Scientist: The target is a putative transcriptional regulator from Bacillota, possibly just one domain of it: MAINKSLLTGSTTILILKLLDEKNMYGYQMIEELRKKSNNTFELKAGTLYPLLHTLEQKDMLTSYEETVDNARVRKYYSITKKVASI

The starting binder is a nanobody: QVQLQESGGGLVQPGGSLRLSCAASGSISDDNVMGWYRQTPGNQRELVATIFTRGGTNYADSLKGRFTISRENAENTVYLQMNSLKPEDTAIYYCKYIALRRGGNNAEYWGQGTQVTVSS

Computed backbone of the complex, before any changes:
């Protein structure tokens, strides 16, 4: 199981924050991006991701907004807060 | 309260380009999303593109490659560069501003819209 060393030195939280530092994403998009960045060797499960996103939002590390896309789907996009970005 | 002023719409021939601008004024939040949405004849308002204060962007999948969103934070202004315009891009284009708040209780504001017409 291999991911870039800089990504392996942190917790799942750090991986998510690094992804969201690049752009806002919804949950499934984060799973796909981590799979792609690890050359298909790392799989973040939805059962792990969504509780983590909830926790991070409660800690004011993320904000979110909902967008209706593709004629009816609702996606909840997440963004790192300014507090986190300044760290 | 946030006010939005769009500009840059107009009539253009197929294949042409337009650049839309939207300036936000009022109580500007530190974390916000600005974006463009459009309403074509006979359809509901749809996403075109959004951009976060920090520069993260999202585009409607069908519009990738032709439209580019950007922003100037010092002026709280968002831009939409529209290239290779087609008649189906004819729509009213609306600016949207979202003040991001803790707990997801965001405030949303809309501009009055600017008409883009692509016709020969």
């Amino acid at each position: 199981m291999a991911i870039n060393k800089s990504l392996l030195t942190g917790s799942t939280t750090i991986l998510i924050l690094k992804l969201l530092d690049e752009k806002n994403m919804y949950g499934y998009q984060m799973i796909e991006e981590l799979r792609k960045k690890s050359n298909n060797t790392f799989e973040l499960k939805a059962g792990t991701l969504y509780p983590l996103l909830h926790t991070l939002e409660q800690k004011d590390m993320l904000t979110s907004y909902e967008e209706t896309v593709d004629n009816a789907r609702v996606r909840k996009y997440y963004s790192i807060t300014k507090k986190v970005a300044s760290i | 309260q946030v006010q939005l002023q769009e500009s840059g719409g107009g009539l253009v021939q197929p294949g042409g380009s337009l650049r839309l601008s939207c300036a936000a004024s009022g109580s500007i939040s530190d974390d916000n999303v600005m974006g463009w949405y459009r309403q074509t004849p006979g359809n509901q308002r749809e996403l075109v593109a959004t951009i976060f204060t920090r520069g993260g962007t999202n585009y409607a999948d069908s519009l990738k490659g032709r439209f580019t969103i950007s922003r100037e934070n010092a002026e709280n202004t968002v831009y939409l560069q529209m290239n290779s315009l087609k008649p189906e891009d004819t729509a009213i284009y609306y600016c949207k501003y979202i003040a991001l708040r803790r707990g997801g209780n965001n405030a949303e504001y809309w501009g009055q819209g600017t008409q883009v017409t692509v016709s020969s």

How does it sit?

Colleague: Numbering each chain sequentially, rather than by an antibody scheme, the binder's Val33, Phe52, Ile98 and Leu100 gather around Tyr65 on a target strand. Its CDR1 meets the target's Lys82, its CDR2 reaches Asp21 and Asn24, and its framework Tyr37 hydrogen-bonds to Glu67. All structures and binding effects here are computed estimates that experiments would have to confirm.

Scientist: The first variant pairs Arg54Trp in CDR2 with Ile98Leu in CDR3. Arg54 forms a salt bridge with the target's Asp21 and lies against Ile80, while Ile98 rests on Tyr65. Could these substitutions give a tighter hold?

Colleague: No, the predicted hold is far looser, with no reliable placement of the binder. Losing the salt bridge may matter, but either substitution could be responsible.

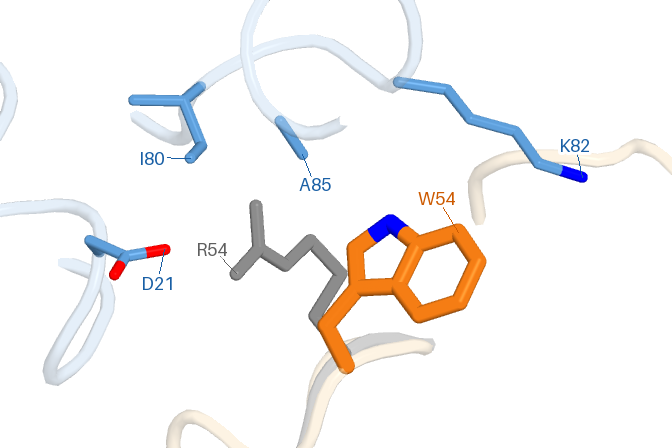
Arg54Trp overlaid on the parent's pose, with the old side chain gray, the new one orange, and the target's Asp21, Ile80, Lys82 and Ala85 blue. Here and below, any dashes link polar atoms that lie close in one sampled model; the discussion ignores those that don't recur across predictions.

Scientist: Gly56 in CDR2 grazes the target's Glu22, Lys23 and Asn24, and Arg101 in CDR3 grazes Thr63. Do Gly56Ala and Arg101Tyr make the binder stickier?

Colleague: No, it is predicted to be much less sticky. No convincing complex emerges, and such faint original contacts don't explain why.

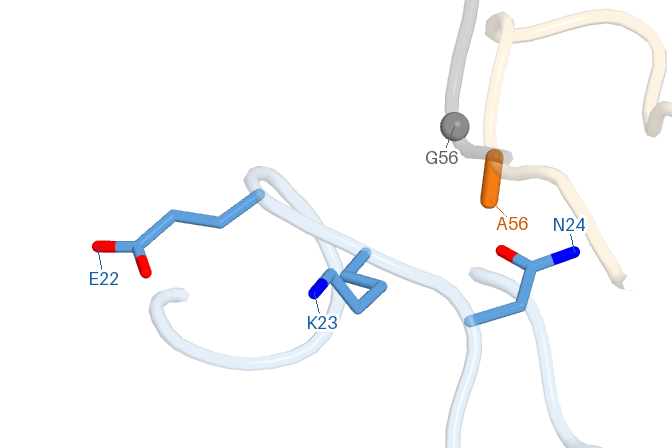
Gly56Ala beside the target's Glu22, Lys23 and Asn24.

Scientist: Does Arg54Trp alone, replacing that partner of the target's Asp21 and Ile80, make a weaker binder?

Colleague: Yes, far weaker by prediction, with an uncertain pose. In this parent, tryptophan apparently cannot make up for the lost charge pair.

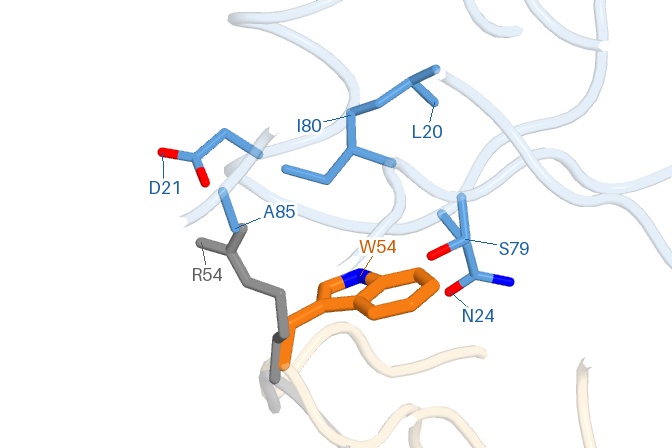
Arg54Trp overlaid on the parent's pose, near the target's Asp21, Ile80 and Ala85.

Scientist: The binder's Asn58 lies against the target's Tyr77, and Arg101 skims Thr63. Could Asn58Leu with Arg101Tyr tighten the hold?

Colleague: No, the computed hold is much looser, and the binder finds no clear position. Both variants containing Arg101Tyr fare badly, which casts suspicion on it without isolating it.

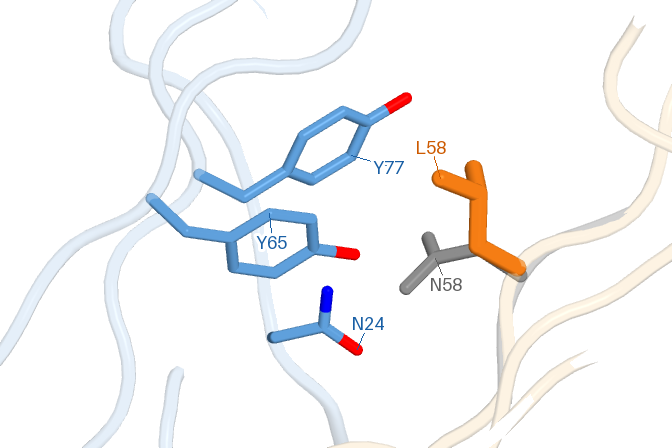
Asn58Leu overlaid on the parent's pose, near the target's Asn24, Tyr65 and Tyr77.

Scientist: The binder's Phe52 touches the target's Asn24, Tyr65 and Ser79, and Arg54 still meets Asp21 and Ile80. Does Phe52Asn with Arg54Trp make it stickier?

Colleague: Yes, far stickier in the prediction, and this becomes the parent. Asn52 hydrogen-bonds to the target's Asn24 and Ser79, while Trp54 spreads across Ile80, Thr81, Lys82 and Ala85. The binder's Thr57 gains backbone-to-backbone hydrogen bonds with Glu22 and Asn24, and its Lys96 gains a salt bridge with Glu67, though its Thr50 loses a hydrogen bond to Tyr65. Since tryptophan alone does poorly, the smaller, polar residue at 52 may let CDR2 settle where the large ring can fit.

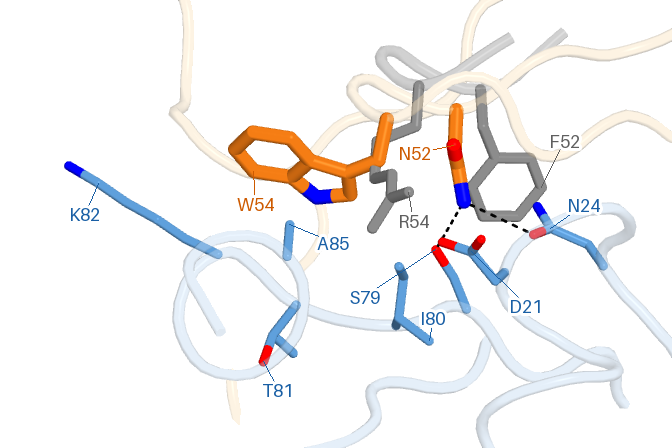
Phe52Asn and Arg54Trp with the target's Asn24, Ser79, Ile80, Thr81, Lys82 and Ala85.

Scientist: Asn106 in CDR3 hydrogen-bonds to the backbone of the target's Ser64. Does Asn106Asp weaken binding?

Colleague: Yes, predicted binding is far weaker, with no dependable pose. Aspartate has a similar shape but cannot donate a hydrogen bond, which may be what that backbone requires.

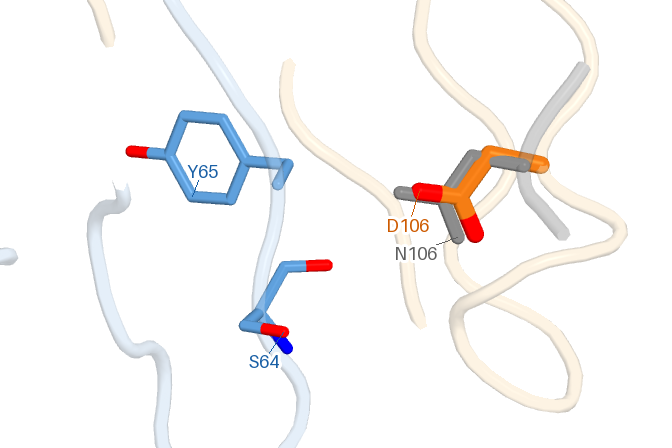
Asn106Asp overlaid on the parent's pose, beside the target's Ser64 and Tyr65.

Scientist: The binder's Gly56 now brushes the target from Asp21 through Asn24. Could Gly56Ala alone give a tighter hold?

Colleague: Yes, the modelled hold is tighter, and the substitution is carried forward. The new methyl group rests on the target's Lys23, probably filling a small gap, although the binder's Asn52 loses some packing against Asn24. The earlier setback with alanine may reflect its companion, Arg101Tyr, or the different parent.

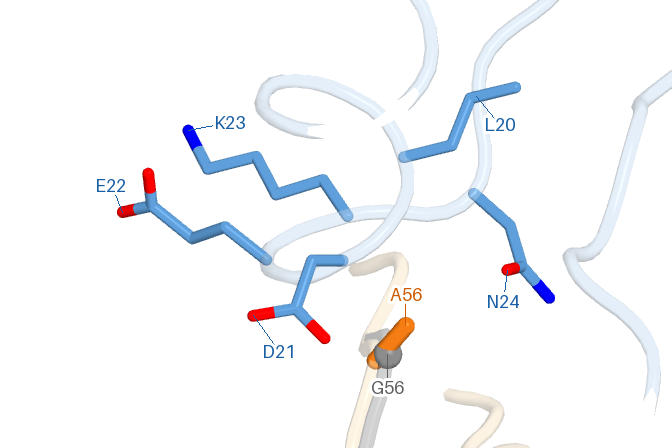
Gly56Ala beside the target's Asp21, Glu22, Lys23 and Asn24.

Scientist: The binder's Asn52 hydrogen-bonds to the target's Asn24 and Ser79. Does Asn52Thr make it stickier?

Colleague: No, it is expected to be much less sticky, and its placement becomes doubtful. Threonine's short, branched side chain probably cannot span both partners as the amide does.

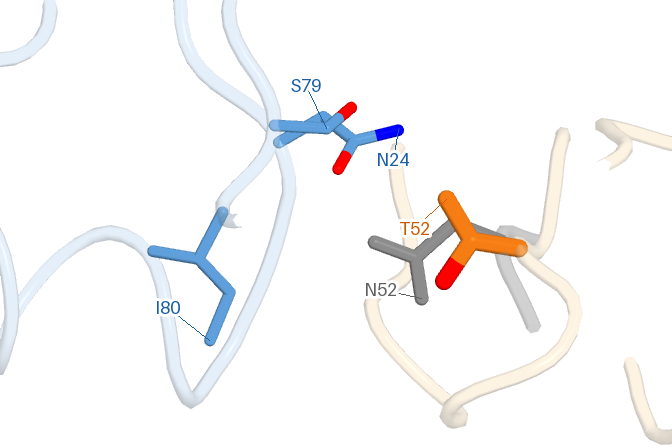
Asn52Thr near the target's Asn24, Ser79 and Ile80.

Scientist: Does Asn52Ser, replacing those same two hydrogen bonds' source with an unbranched side chain, make a weaker binder?

Colleague: Yes, far weaker as computed, again without a settled pose. Branching is therefore unlikely to be the whole problem. The position seems to need asparagine's reach and its separate donor and acceptor.

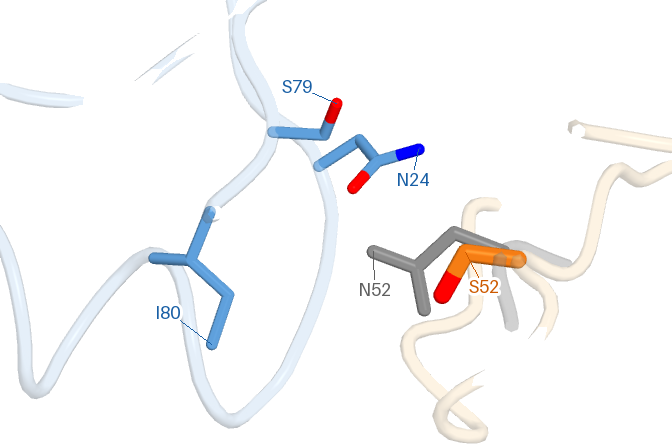
Asn52Ser near the target's Asn24, Ser79 and Ile80.

Scientist: Back at the binder's Asn106, bonded to the target's Ser64 backbone, could Asn106Glu tighten the hold?

Colleague: No, a far looser hold is predicted, with no trustworthy complex. Like aspartate, glutamate lacks a side-chain donor and brings negative charge toward a strand with acidic residues. Extra length evidently doesn't compensate.

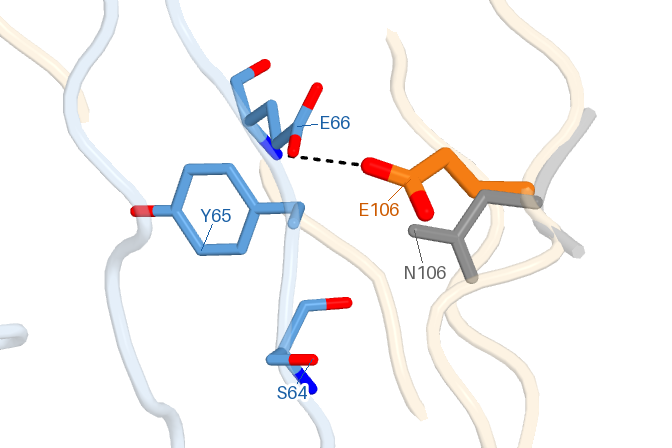
Asn106Glu beside the target's Ser64, Tyr65 and Glu66.

Scientist: Asp31 in CDR1 touches the target's Thr81 and Lys82 and hydrogen-bonds to the Lys82 backbone. Does Asp31Ala make the binder stickier?

Colleague: No, much less sticky in the model. Ala31 makes no lasting contact, and the neighboring Asp30 stops packing against the target's Lys82. That suggests Asp31 anchors this stretch of the loop.

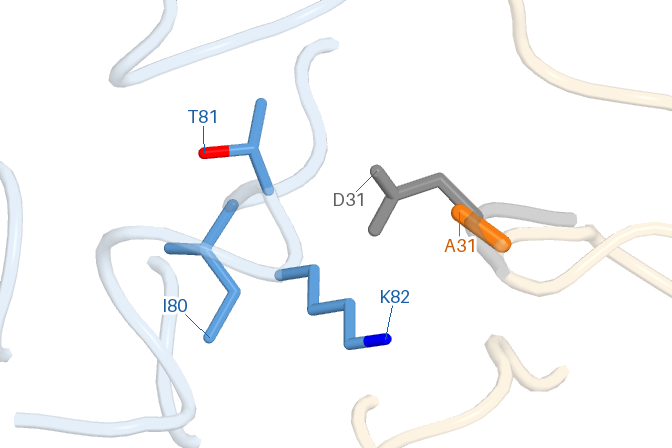
Asp31Ala near the target's Ile80, Thr81 and Lys82.

Scientist: The binder's Ala56 rests on the target's Lys23, and Thr57 pairs its backbone with Glu22 and Asn24. Does Ala56Gln with Thr57Asn weaken binding?

Colleague: Yes, it is predicted to be far weaker. Gln56 hydrogen-bonds to the target's Asp21 backbone and touches Asp21, Lys23 and Ile80, but Asn57 keeps only the bond to Asn24. The added contacts may come at the cost of backbone alignment, though I can't separate the two substitutions.

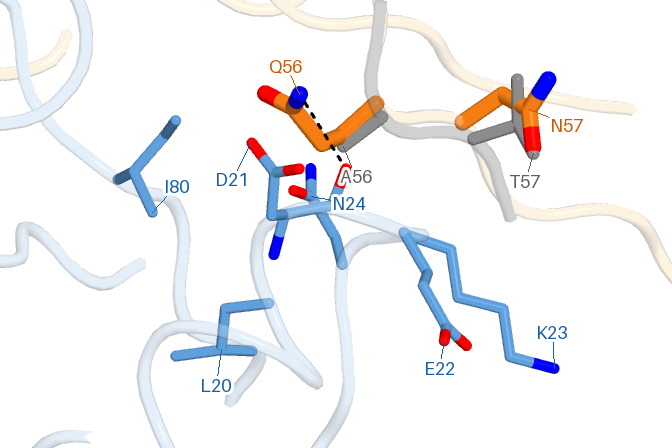
Ala56Gln and Thr57Asn with the target's Asp21, Glu22, Lys23, Asn24 and Ile80.

Scientist: Could Asp31His with Asn52Thr give a tighter hold? The old residues meet the target's Thr81 and Lys82, and its Asn24 and Ser79, respectively.

Colleague: No, the computed hold is far looser and the pose unresolved. Asn52Thr does that by itself, so we learn little about histidine.

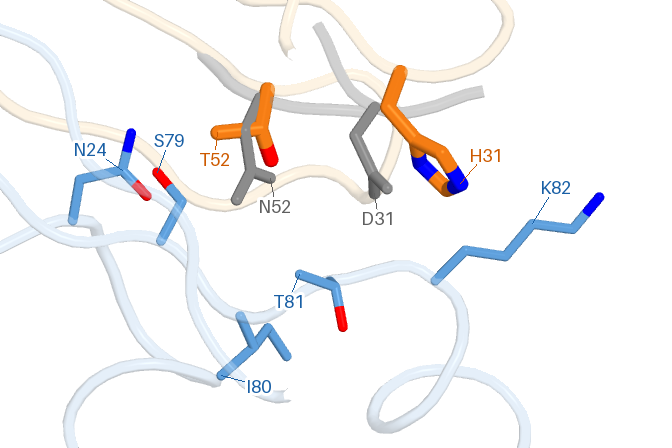
Asp31His and Asn52Thr near the target's Asn24, Ser79, Thr81 and Lys82.

Scientist: The binder's Trp54 covers the target's Ile80, Thr81, Lys82 and Ala85, while Ala56 meets Lys23. Do Trp54Arg and Ala56Ser make it stickier?

Colleague: No, predicted stickiness falls sharply, and no credible arrangement appears. Both substitutions make nonpolar contacts more polar, and either might be costly.

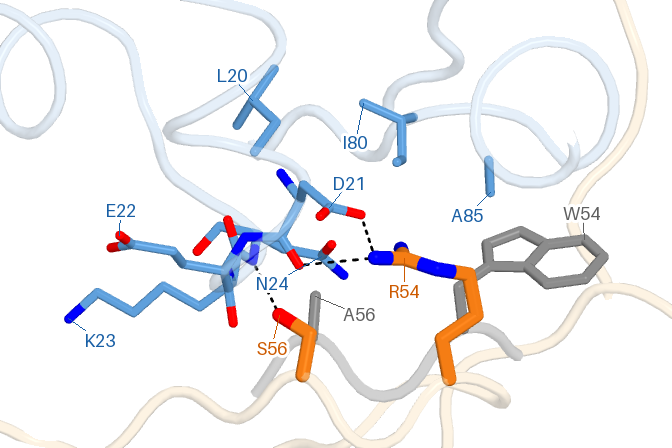
Trp54Arg and Ala56Ser near the target's Asp21, Lys23, Ile80 and Ala85.

Scientist: Does Ala56Thr, at that same contact with the target's Lys23, make a weaker binder?

Colleague: Yes, a much weaker one is expected, with no secure pose. Alongside the glutamine and serine variants, this suggests a close fit that suits a methyl group better than anything larger or more polar, though only threonine is isolated.

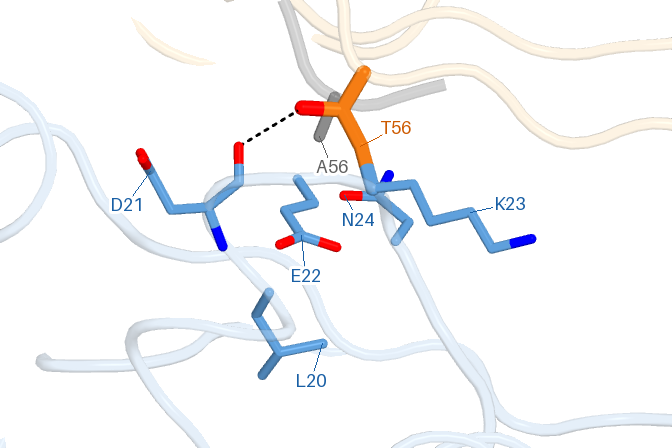
Ala56Thr beside the target's Asp21, Glu22, Lys23 and Asn24.

Scientist: The binder's Asp30 packs against the target's Lys82 and now forms a salt bridge with it. Thr57 has its backbone bonds to Glu22 and Asn24. Could Asp30Asn with Thr57Arg tighten the hold?

Colleague: No, the modelled hold is much looser. Neutral Asn30 only grazes the target's Lys82, and Arg57 keeps just the bond to Glu22. The binder's Asn58 also shifts from Tyr77 to Lys23. Either the lost charge pair or the displaced CDR2 could account for it.

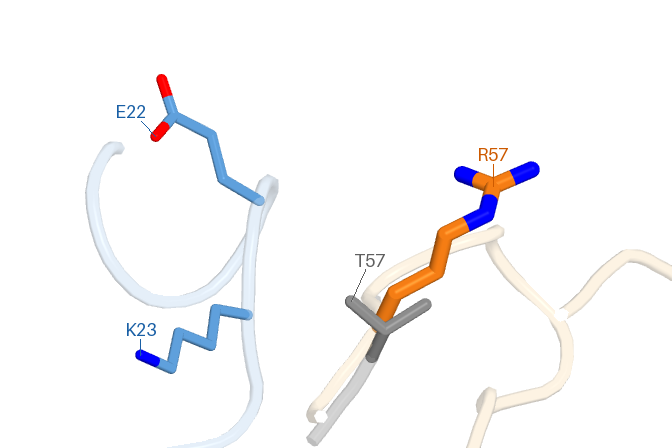
Thr57Arg beside the target's Glu22 and Lys23.

Scientist: Does Trp54Arg alone, removing the ring from the target's Ile80, Thr81, Lys82 and Ala85, make the binder stickier?

Colleague: No, far less sticky by prediction, with no well-defined complex. Arginine beats tryptophan in the starting design, which has Phe52, but here the preference reverses. The two positions appear coupled, with this arrangement relying on the broad ring.

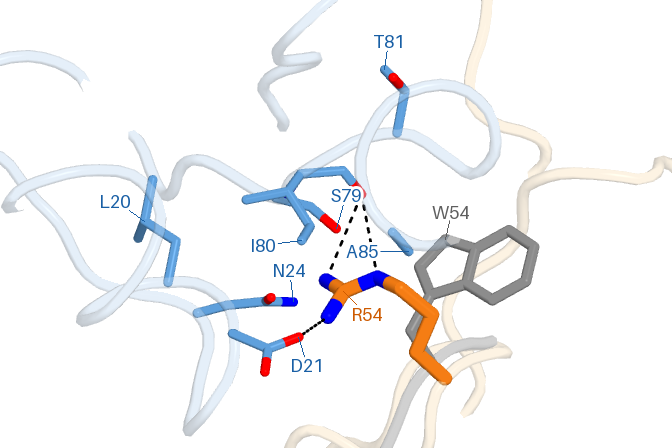
Trp54Arg near the target's Asp21, Ile80, Thr81 and Ala85.

Scientist: The binder's Asn58 lies against the target's Tyr77. Does Asn58Leu alone make a weaker binder?

Colleague: No, a stronger one is predicted, and it becomes the parent. Leu58 touches both Val69 and Tyr77 on the target. In the binder's framework, Leu47 gains packing against Glu67 and Val69, and the Asp61 backbone hydrogen-bonds to Asp70. Leucine plausibly suits this hydrophobic patch better than an amide does. Its earlier poor showing involves both Arg101Tyr and a different CDR2.

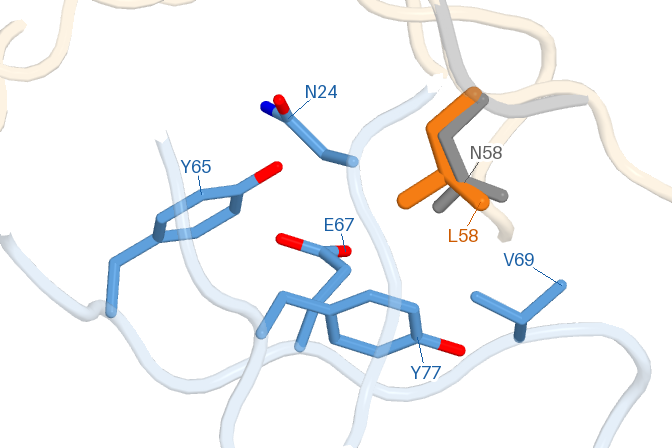
Asn58Leu with the target's Tyr65, Glu67, Val69 and Tyr77.

Scientist: The binder's Asp31 touches the target's Thr81 and bonds to the Lys82 backbone, while Asn52 bonds to Asn24 and Ser79. Could Asp31Asn with Asn52Lys give a tighter hold?

Colleague: No, the predicted hold is looser, and the binder sits differently. Asn31 hydrogen-bonds to the target's Lys59 and touches Met61, while Lys52 meets Val84 and bonds to the Ile87 backbone. These new contacts apparently don't replace the old network, though neither substitution can be singled out.

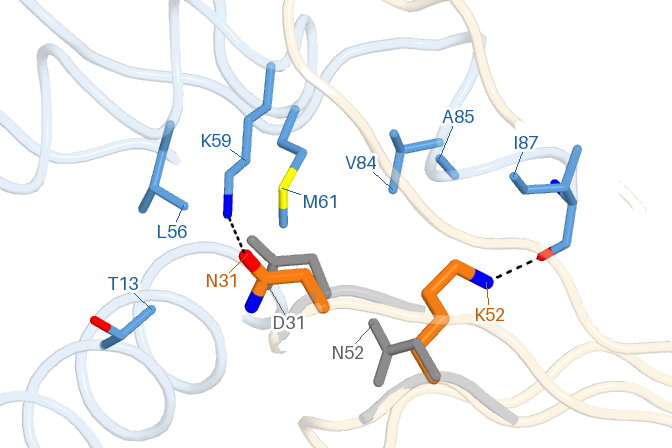
Asp31Asn and Asn52Lys, with the parent overlaid on the new pose, near the target's Lys59, Met61, Val84 and Ile87.

Scientist: Which design comes out best overall?

Colleague: The one carrying Phe52Asn, Arg54Trp, Gly56Ala and Asn58Leu, all in CDR2: QVQLQESGGGLVQPGGSLRLSCAASGSISDDNVMGWYRQTPGNQRELVATINTWGATLYADSLKGRFTISRENAENTVYLQMNSLKPEDTAIYYCKYIALRRGGNNAEYWGQGTQVTVSS

It is predicted to bind far better than the start, with a confidently modelled interface.

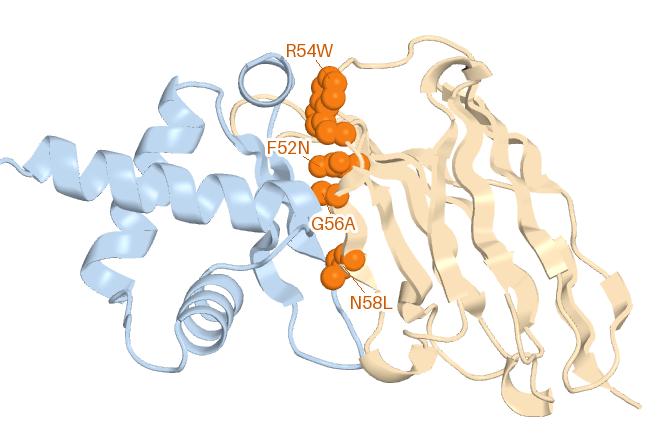
The final complex, with the target pale blue, the binder pale orange, and side chains that differ from the start as orange spheres.

Scientist: What does this target want from a binder?

Colleague: The predictions favor a closely fitted CDR2. That means asparagine at 52 linking the target's Asn24 and Ser79, together with tryptophan at 54 covering Ile80, Thr81, Lys82 and Ala85. They also favor a small alanine at 56 against Lys23, Thr57 with its backbone bonded to Glu22 and Asn24, and hydrophobic leucine at 58 against Val69 and Tyr77.

On either side, they favor keeping the binder's Asp31, and probably Asp30, at the target's Lys82, and the neutral amide of Asn106 at the Ser64 backbone. The binder's Val33 and Leu100 on Tyr65, Tyr37 and Lys96 at Glu67, and Arg102 paired with Asp60 complete the modelled interface, although no variant probes them.

The predictions argue against short hydroxyl side chains at 52, extra bulk at 56, acids at 106, and splitting up Asn52 and Trp54. They also caution against trading CDR2's backbone hydrogen bonds for additional side-chain contacts.